# Mutating a helical minibinder against a Planctomycetia ferredoxin

Target ferredoxin: MSTATASMQECIQNCQECQTICADMLTSHCLVEGGDHVEQTHVKRMLDCIAACGACIDFMSRNSENHSLYCRACAEICKACAESCEKVGGMEKCVECCRTCEQSCSSMAA

Starting binder, 92 residues: GEEQARWLMLVVYPLLARAYAQMYAWKVRKYARRGDRRKARIWRRRLRRFIRGTRRFLRRLRRKVRRAKNLEELFKIEREEARRLLRLPKEV

Predicted structure:
């Protein structure tokens, strides 16, 4: 019951929201827009972020001894995704959620 | 180009399908932990339906993409099929 702290629960929520927003933006926005939005590096960074957030939720939800290690990787992945979204433009929701997720994951990794 | 379109439909779409399945599964676990048996059951049913539908959809999509001869045919497939992919239902 108390396997997760209040800050860990917040990080879980941020990762859930980020995964959802990035998946929805990739499917509903990026794939529709084409061009820079489907450039291979950008799409790969979006997919990495979606996968990393999912894994982070899993590790934190089980209070795995390795959650801090994985949160460190997730923070870097979210950072790269946010930067890609900024470069492409028109992805403000993804930038916001990736920056929030980067921040909370960095805190969990400290 | 043609390789990009194939990559999107043959690689990216299945990975997105996996991500959505994880999001459905998380909803099931969330409501089960809260003791909300009704919502957990709804999301469990949604997850099963999503997996079945997605497997059929991806099989059909792969078949059409493999038969496509050029970029124009690939865009037609994308227009007709791929945009129906993967929407998370609104919270009940």
């Amino acid at each position: 019951m108390s396997t997760a702290t209040a800050s860990m629960q917040e990080c879980i929520q941020n990762c859930q929201e980020c995964q959802t927003i990035c998946a929805d933006m990739l499917t509903s926005h990026c794939l529709v827009e084409g061009g820079d939005h489907v450039e291979q590096t950008h799409v790969k960074r979006m997919l990495d972020c979606i996968a990393a957030c999912g894994a982070c939720i899993d590790f934190m939800s089980r209070n795995s001894e390795n959650h801090s290690l994985y949160c460190r990787a997730c923070a870097e992945i979210c950072k790269a995704c946010a930067e890609s979204c900024e470069k492409v433009g028109g992805m403000e929701k993804c930038v916001e959620c990736c920056r929030t997720c980067e921040q909370s994951c960095s805190s969990m990794a400290a | 180009g043609e390789e990009q379109a194939r990559w999107l439909m043959l690689v990216v779409y299945p990975l997105l399908a996996r991500a959505y399945a994880q999001m459905y599964a998380w909803k099931v676990r969330k409501y089960a932990r809260r003791g909300d048996r009704r919502k957990a059951r709804i999301w469990r049913r949604r997850l099963r339906r999503f997996i079945r539908g997605t497997r059929r959809f991806l099989r059909r999509l792969r078949r059409k993409v493999r038969r496509a001869k050029n970029l124009e045919e690939l865009f037609k497939i994308e227009r007709e099929e791929a945009r129906r992919l993967l929407r998370l239902p609104k919270e009940v």

The site is mostly helical. Binder helix 1 runs from target Val38, Val43 and Lys44, across a hydrophobic stretch around target Ala23, Leu26 and Leu47, to the polar target residues Gln16 and Gln19. Binder helix 3 reaches target Val32.

All structures and changes in binding here are predicted, not measured. Each trial mutates the reference, the best binder so far.

## 1. Q4R, W7L, L16W

In binder helix 1, Gln4 hydrogen-bonds to the target's Val38 backbone, Trp7 rests on target Gln40, Val43 and Lys44, and Leu16 meets target Ala23, Leu26, Thr27 and Leu47. If you make these three mutations, predicted binding goes down. No reliable pose emerges, so contacts cannot say why.

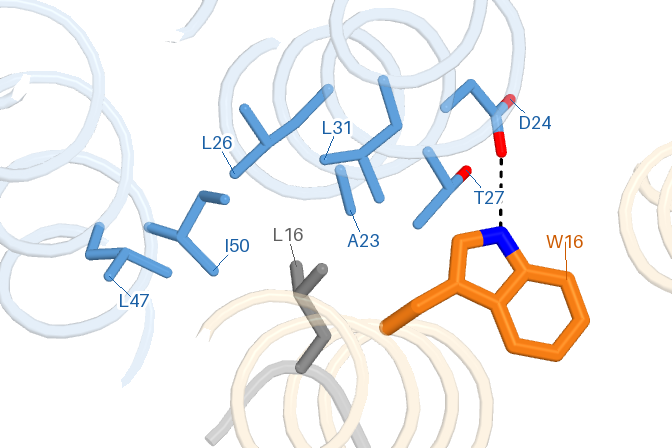
L16W is shown with the old side chain gray, the new one orange, and target residues including Ala23, Leu26 and Leu47 blue. Each close-up shows one of several predicted models, with close polar atoms joined by dashes; the text counts only contacts that most of the models share.

## 2. W26R, E78R, L86Y

Binder Trp26 covers target Ile12, Gln16, Ile57 and Ser61, while helix 3's Glu78 and Leu86 graze target Leu31 and Thr27, respectively. The combination is strongly favorable for predicted binding and becomes the reference. Binder Arg26 hydrogen-bonds to target Gln19, and Arg78 to the target's Leu31 backbone; Tyr86 remains peripheral. The new bonds may explain the gain, though no mutation is isolated.

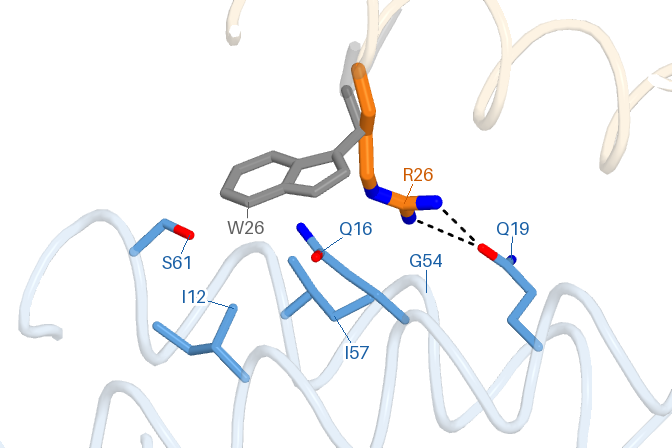
W26R is shown with target Gln16, Gln19 and Ile57.

## 3. Q4F, Y20M, R26L

Binder Gln4 and Arg26 hydrogen-bond to target Val38 and Gln19, and Tyr20 leans on target Ala23. With these mutations included, the binder is expected to fall far behind the reference. Its placement is uncertain, but none of the replacements can make those side-chain hydrogen bonds.

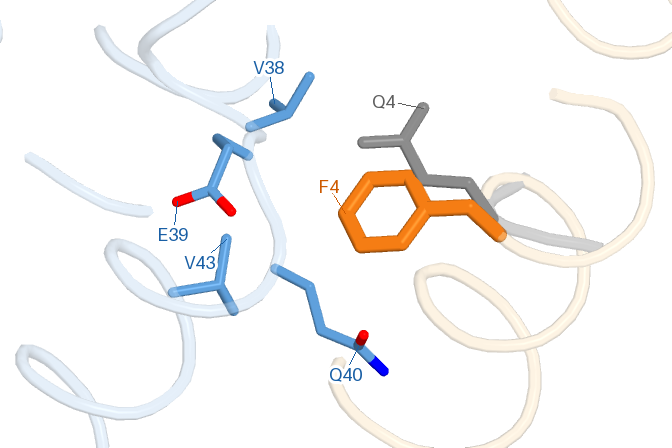
Q4F is shown with target Val38, Gln40 and Val43.

## 4. W7Q, L15S, M23K

Binder Trp7, Leu15 and Met23 touch target Val43, Leu47 and Thr20, respectively. This variant is modelled as a much weaker binder than the reference. It finds no dependable pose, perhaps because three hydrophobic side chains turn polar together.

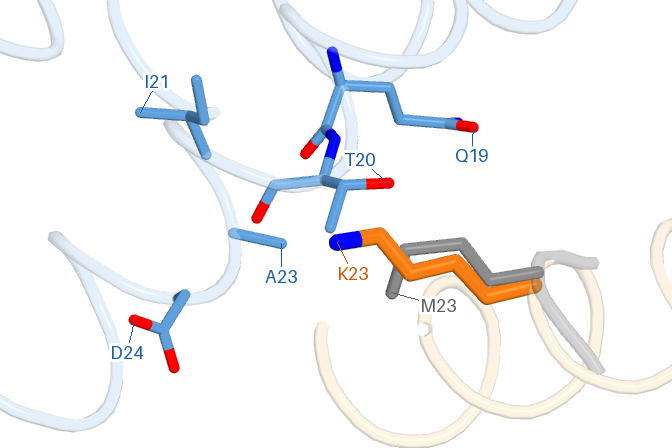
M23K is laid onto the earlier pose, near target Gln19, Thr20 and Asp24.

## 5. L16Y

Binder Leu16 nestles among target Ala23, Leu26 and Leu47. Against the target, L16Y is predicted to perform far worse than the reference. No convincing complex forms; tyrosine is probably too bulky for this hydrophobic spot, as tryptophan may be in trial 1.

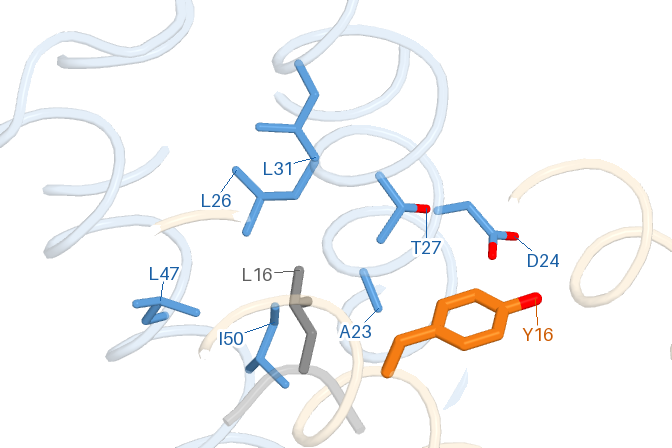
L16Y is shown with target Ala23, Leu26 and Leu47.

## 6. R26A

Binder Arg26 lies against target Gln16 and Ile57 and hydrogen-bonds to target Gln19. If you make R26A, computed binding drops sharply. Alanine keeps no lasting contact, and binder Leu16 and Gln22 lose target Ala23 and Gln19, respectively. A long side chain here seems to steady this end of the helix.

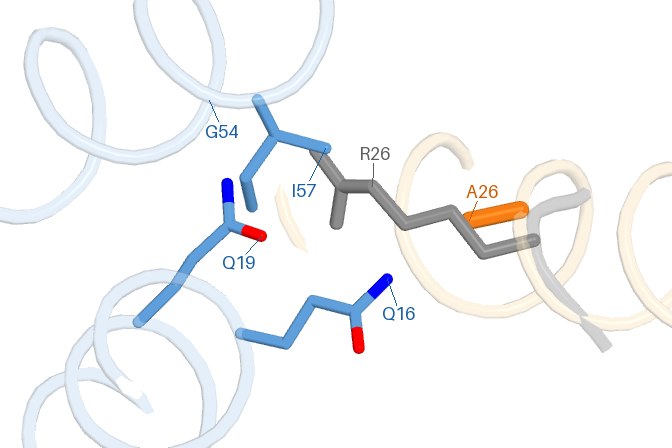
R26A is shown with target Gln16, Gln19 and Ile57.

## 7. W7N

Binder Trp7 spans target Gln40, Val43 and Lys44. W7N is highly unfavorable for predicted binding. Asparagine holds none of them, and binder Val12 loses target Val43, suggesting that the broad indole ring anchors this region.

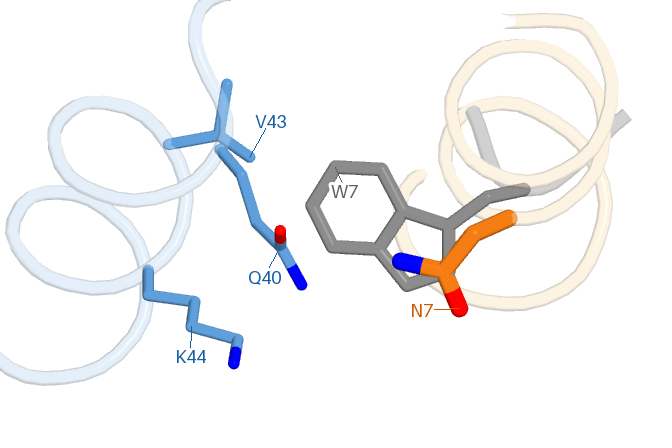
W7N is shown with target Gln40, Val43 and Lys44.

## 8. W7Y, L8M, Q22T

Binder Trp7 covers target Gln40, Val43 and Lys44, Leu8 touches target Val38, and Gln22 hydrogen-bonds to target Gln19. With this set, the binder is expected to underperform the reference by far. Binder Met8 broadens its contacts and Tyr20 bonds to target Asp24, but Tyr7 only brushes target Lys44 and Thr22 disengages. Even another aromatic ring may not replace tryptophan.

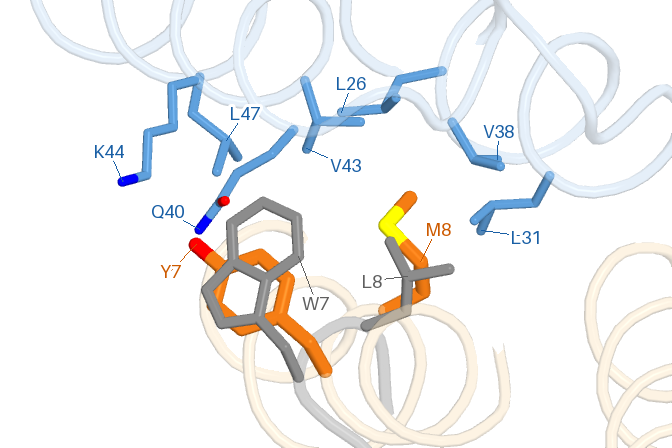
L8M and W7Y are shown with target Leu31, Val38, Val43 and Lys44.

## 9. Y20W, R78V, A82M

Binder Tyr20 touches target Ala23, Arg78 bonds to the target's Leu31 backbone, and Ala82 grazes target Val32. The variant is a weaker predicted binder than the reference. Binder Trp20 hydrogen-bonds to target Thr27 and Met82 meets target Thr27 and Leu31, while Val78 loses contact and Leu16 leaves target Ala23. The losses apparently outweigh the additions.

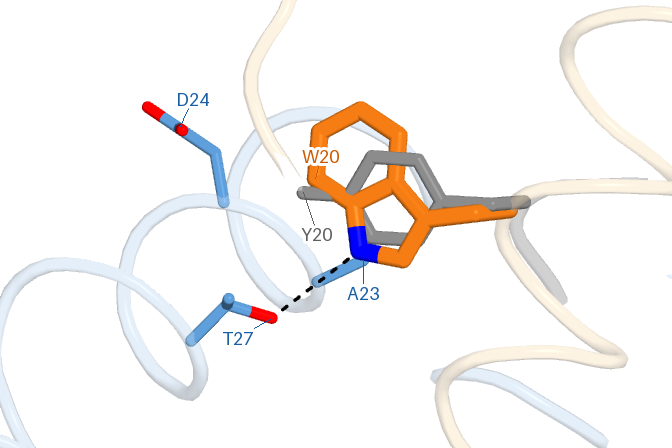
Y20W is shown with target Ala23, Asp24 and Thr27.

## 10. Q4R, V12L, R26E

Binder Gln4 and Arg26 bond to target Val38 and Gln19, and Val12 sits against target Val43 and Leu47. This variant performs far worse than the reference in the prediction. Its pose is unresolved; placing a negative charge near target Asp58 is one possible cause.

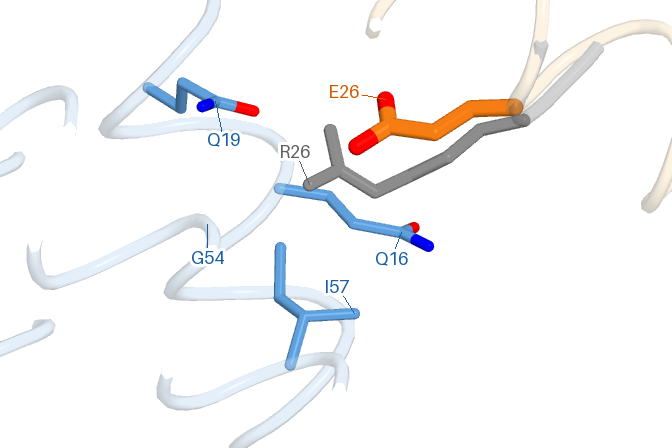
R26E is laid onto the earlier pose, near target Gln16, Gln19 and Ile57.

## 11. L8Q, G53R, Y86F

Binder Leu8 contacts target Val38, Tyr86 skims target Thr27, and helix 2's Gly53 lies off the interface. If you make these mutations, predicted binding falls steeply. Binder Gln8 and Phe86 make only glancing contacts, Arg53 stays uninvolved, and Arg78 loses its hydrogen bond. Polar glutamine probably suits the hydrophobic patch poorly.

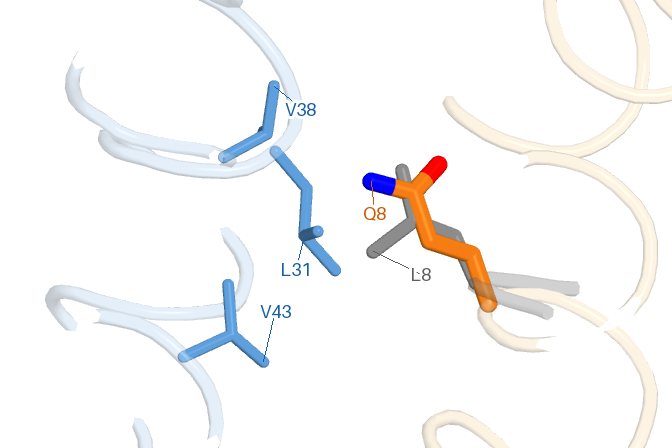
L8Q is shown with target Leu31, Val38 and Val43.

## 12. L8Q, R46K, F50Y

Binder Leu8 touches target Val38, while helix 2's Arg46 and Phe50 have no stable target partners. The set is unfavorable for computed binding. Binder Gln8 keeps target Val38 and Tyr86 gains contacts, but Arg26 leaves target Gln16 and Arg78 again loses its bond. That repeat implicates L8Q without isolating it.

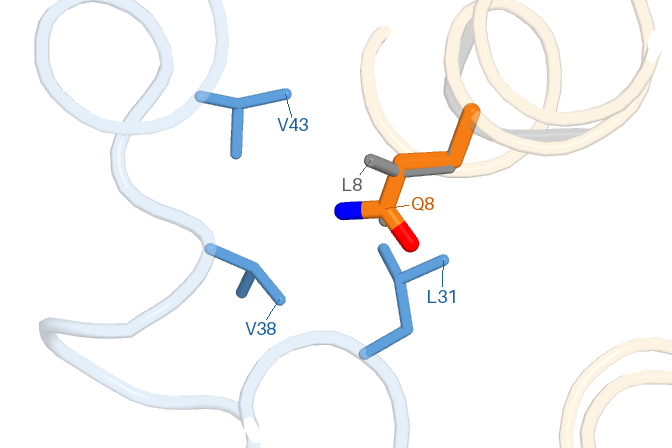
L8Q is shown beside target Leu31, Val38 and Val43.

## 13. Y13M, L15E, A25L

Binder Tyr13 touches target Leu31, Leu15 touches target Leu47, and Ala25 lies off the interface. With these mutations included, the binder is predicted to outbind the reference, and replaces it. Binder Met13 and Glu15 keep the same partners, and Leu25 gains none. The benefit may be indirect: binder Leu8 reaches target Val43, Tyr20 bonds to target Asp24, and Arg78 to the target's Val32 backbone, although Gln22 loses target Gln19.

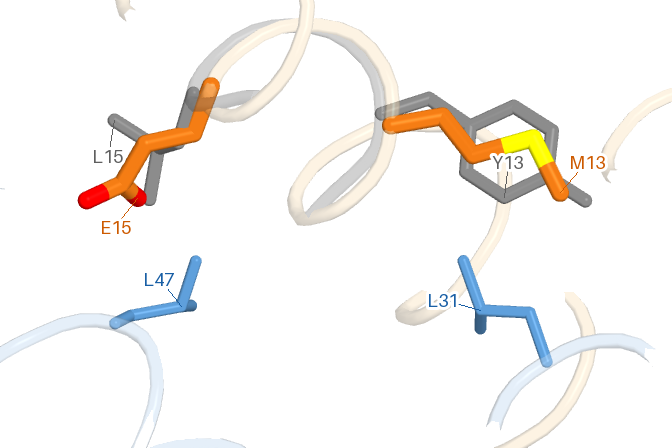
Y13M and L15E are shown with target Leu31 and Leu47.

## 14. Q4W, W7E, A82F

Binder Gln4 bonds to target Val38, Trp7 covers target Gln40, Val43 and Lys44, and Ala82 now touches target Leu31. The variant is modelled as a far weaker binder than the reference. The pose shifts, bringing binder Trp4 onto target Leu31 and Val43, and Phe82 onto target Ala23 and Asp24. Binder Glu7 disengages, and Leu8 and Val12 lose contacts. Given trial 7, removing Trp7 probably contributes.

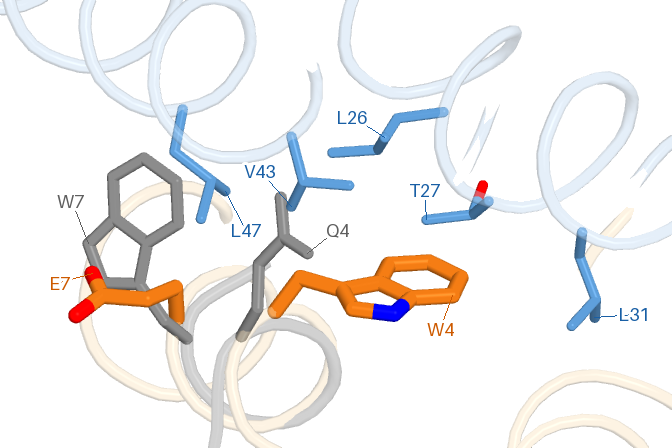
Q4W and W7E are shown near target Leu31 and Val43, with the old binder laid onto the new pose.

## 15. L8I, R26Y, L85F

Binder Arg26 now hydrogen-bonds to target Gln19 and Gly54 and forms a salt bridge with target Asp58. Binder Leu8 meets target Leu31, Val38 and Val43, and Leu85 target Thr27. The variant is predicted to perform worse than the reference. Binder Ile8 and Phe85 keep their partners, but Tyr26 rests on target Gln16 and Ile57 without those bonds, and Arg78 releases target Val32. Lost polar interactions are the likely cost.

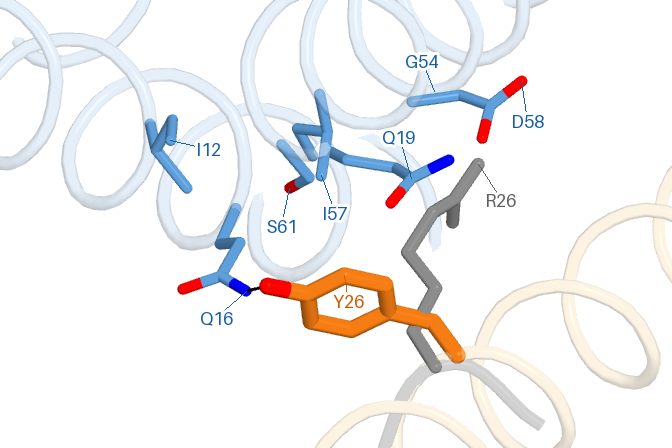
R26Y is shown with target Gln16, Gln19, Ile57 and Asp58.

## 16. P89K

Binder Pro89, late in helix 3, has no consistent target contact. If you make P89K, predicted binding goes up, and this variant becomes the reference. Binder Lys89 forms a salt bridge with target Asp24, and Arg78 and Tyr86 add packing, though Leu16 loses target Leu47. Charge pairing probably helps, as may removing a helix-breaking proline.

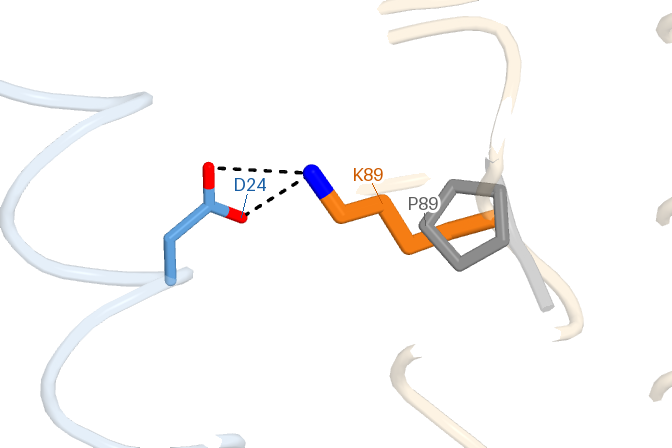
P89K is shown with target Asp24.

## 17. Q4N, Y86F, K89P

Binder Gln4 bonds to target Val38, Tyr86 lies on target Asp24, Thr27 and Ser28, and Lys89 pairs with target Asp24. These mutations are unfavorable for modelled binding. Binder Asn4 keeps the backbone bond, but Phe86 and Pro89 disengage. Undoing P89K could alone explain the decline.

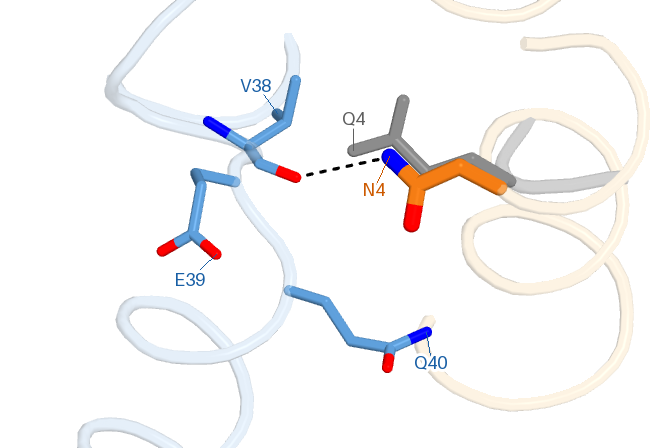
Q4N is shown with target Val38, Glu39 and Gln40.

## 18. M13Y, R78E, Y86L

Binder Met13 touches target Leu31, Arg78 bonds to the target backbone at Leu31 and Val32, and Tyr86 covers target Asp24, Thr27 and Ser28. With these starting residues restored, the binder is expected to trail the reference widely. Binder Tyr13 keeps its partner, Leu86 loses target Asp24, and Glu78 loses both bonds. Glutamate cannot donate hydrogen bonds to backbone carbonyls, a plausible part of the cost.

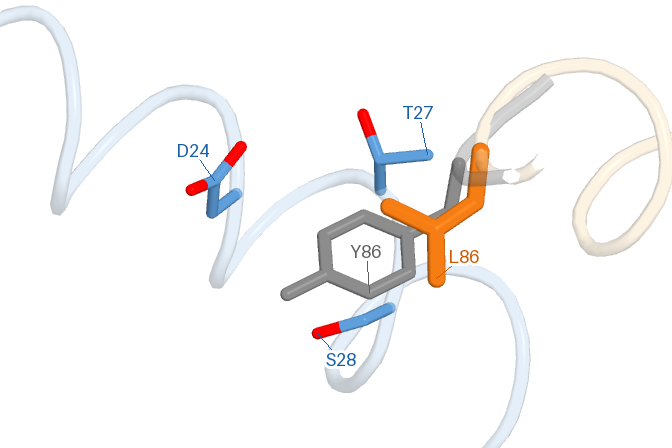
Y86L is shown with target Asp24, Thr27 and Ser28.

## 19. Q4M, E15D, M23E

Binder Gln4 bonds to target Val38, Glu15 touches target Leu47, and Met23 meets target Gln19 and Thr20. The variant's computed performance is worse than the reference's. Binder Met4 trades the bond for contact with target Gln40, and Asp15 scarcely reaches target Leu47. Binder Glu23 hydrogen-bonds to target Thr20 but sits near target Asp24, where repulsion may contribute.

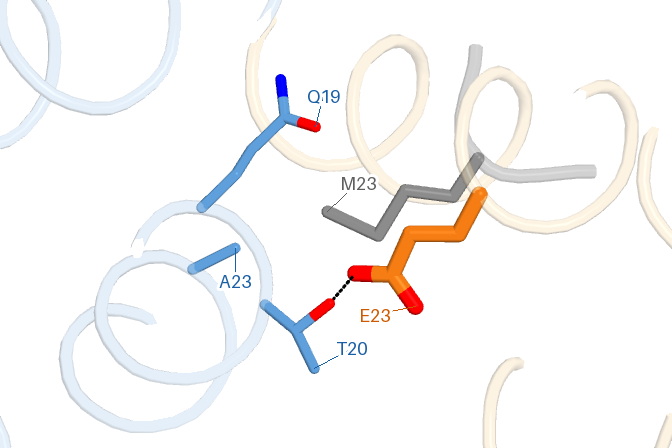
M23E is shown with target Gln19, Thr20 and Ala23.

## What this target wants

The best design comes from trial 16. It carries Y13M, L15E, A25L, W26R, E78R, L86Y and P89K, and is predicted to bind far better than the start, with a confidently modelled interface.

Final binder: GEEQARWLMLVVMPELARAYAQMYLRKVRKYARRGDRRKARIWRRRLRRFIRGTRRFLRRLRRKVRRAKNLEELFKIRREEARRLYRLKKEV

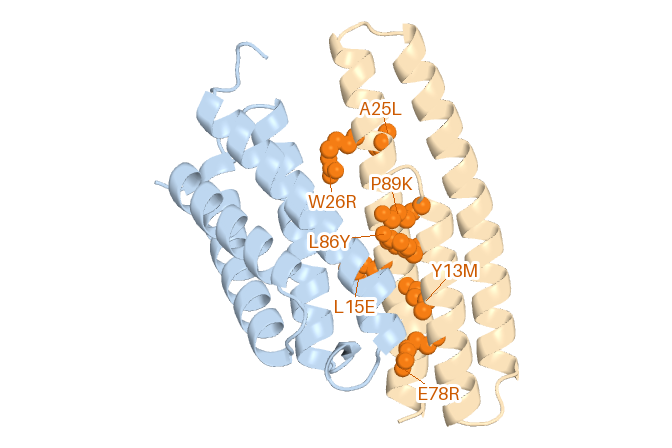
The final complex shows the target in pale blue, the binder in pale orange, and side chains changed from the start as orange spheres.

Along binder helix 1, the predictions favor a broad tryptophan at position 7, a compact hydrophobic leucine at 16, and a long, hydrogen-bonding arginine at 26. On helix 3, they favor lysine at 89, opposite target Asp24. Single mutations support each choice.

Grouped mutations more tentatively favor binder Arg78 against the target's Leu31 and Val32 backbone, an amide at 4, hydrophobic side chains at 8 and 23, and tyrosines at 20 and 86. The predictions argue against bulky aromatics at binder position 16, smaller or polar replacements at 7, glutamine at 8, a short side chain at 26, and probably negative charge at 23, 26 or 78.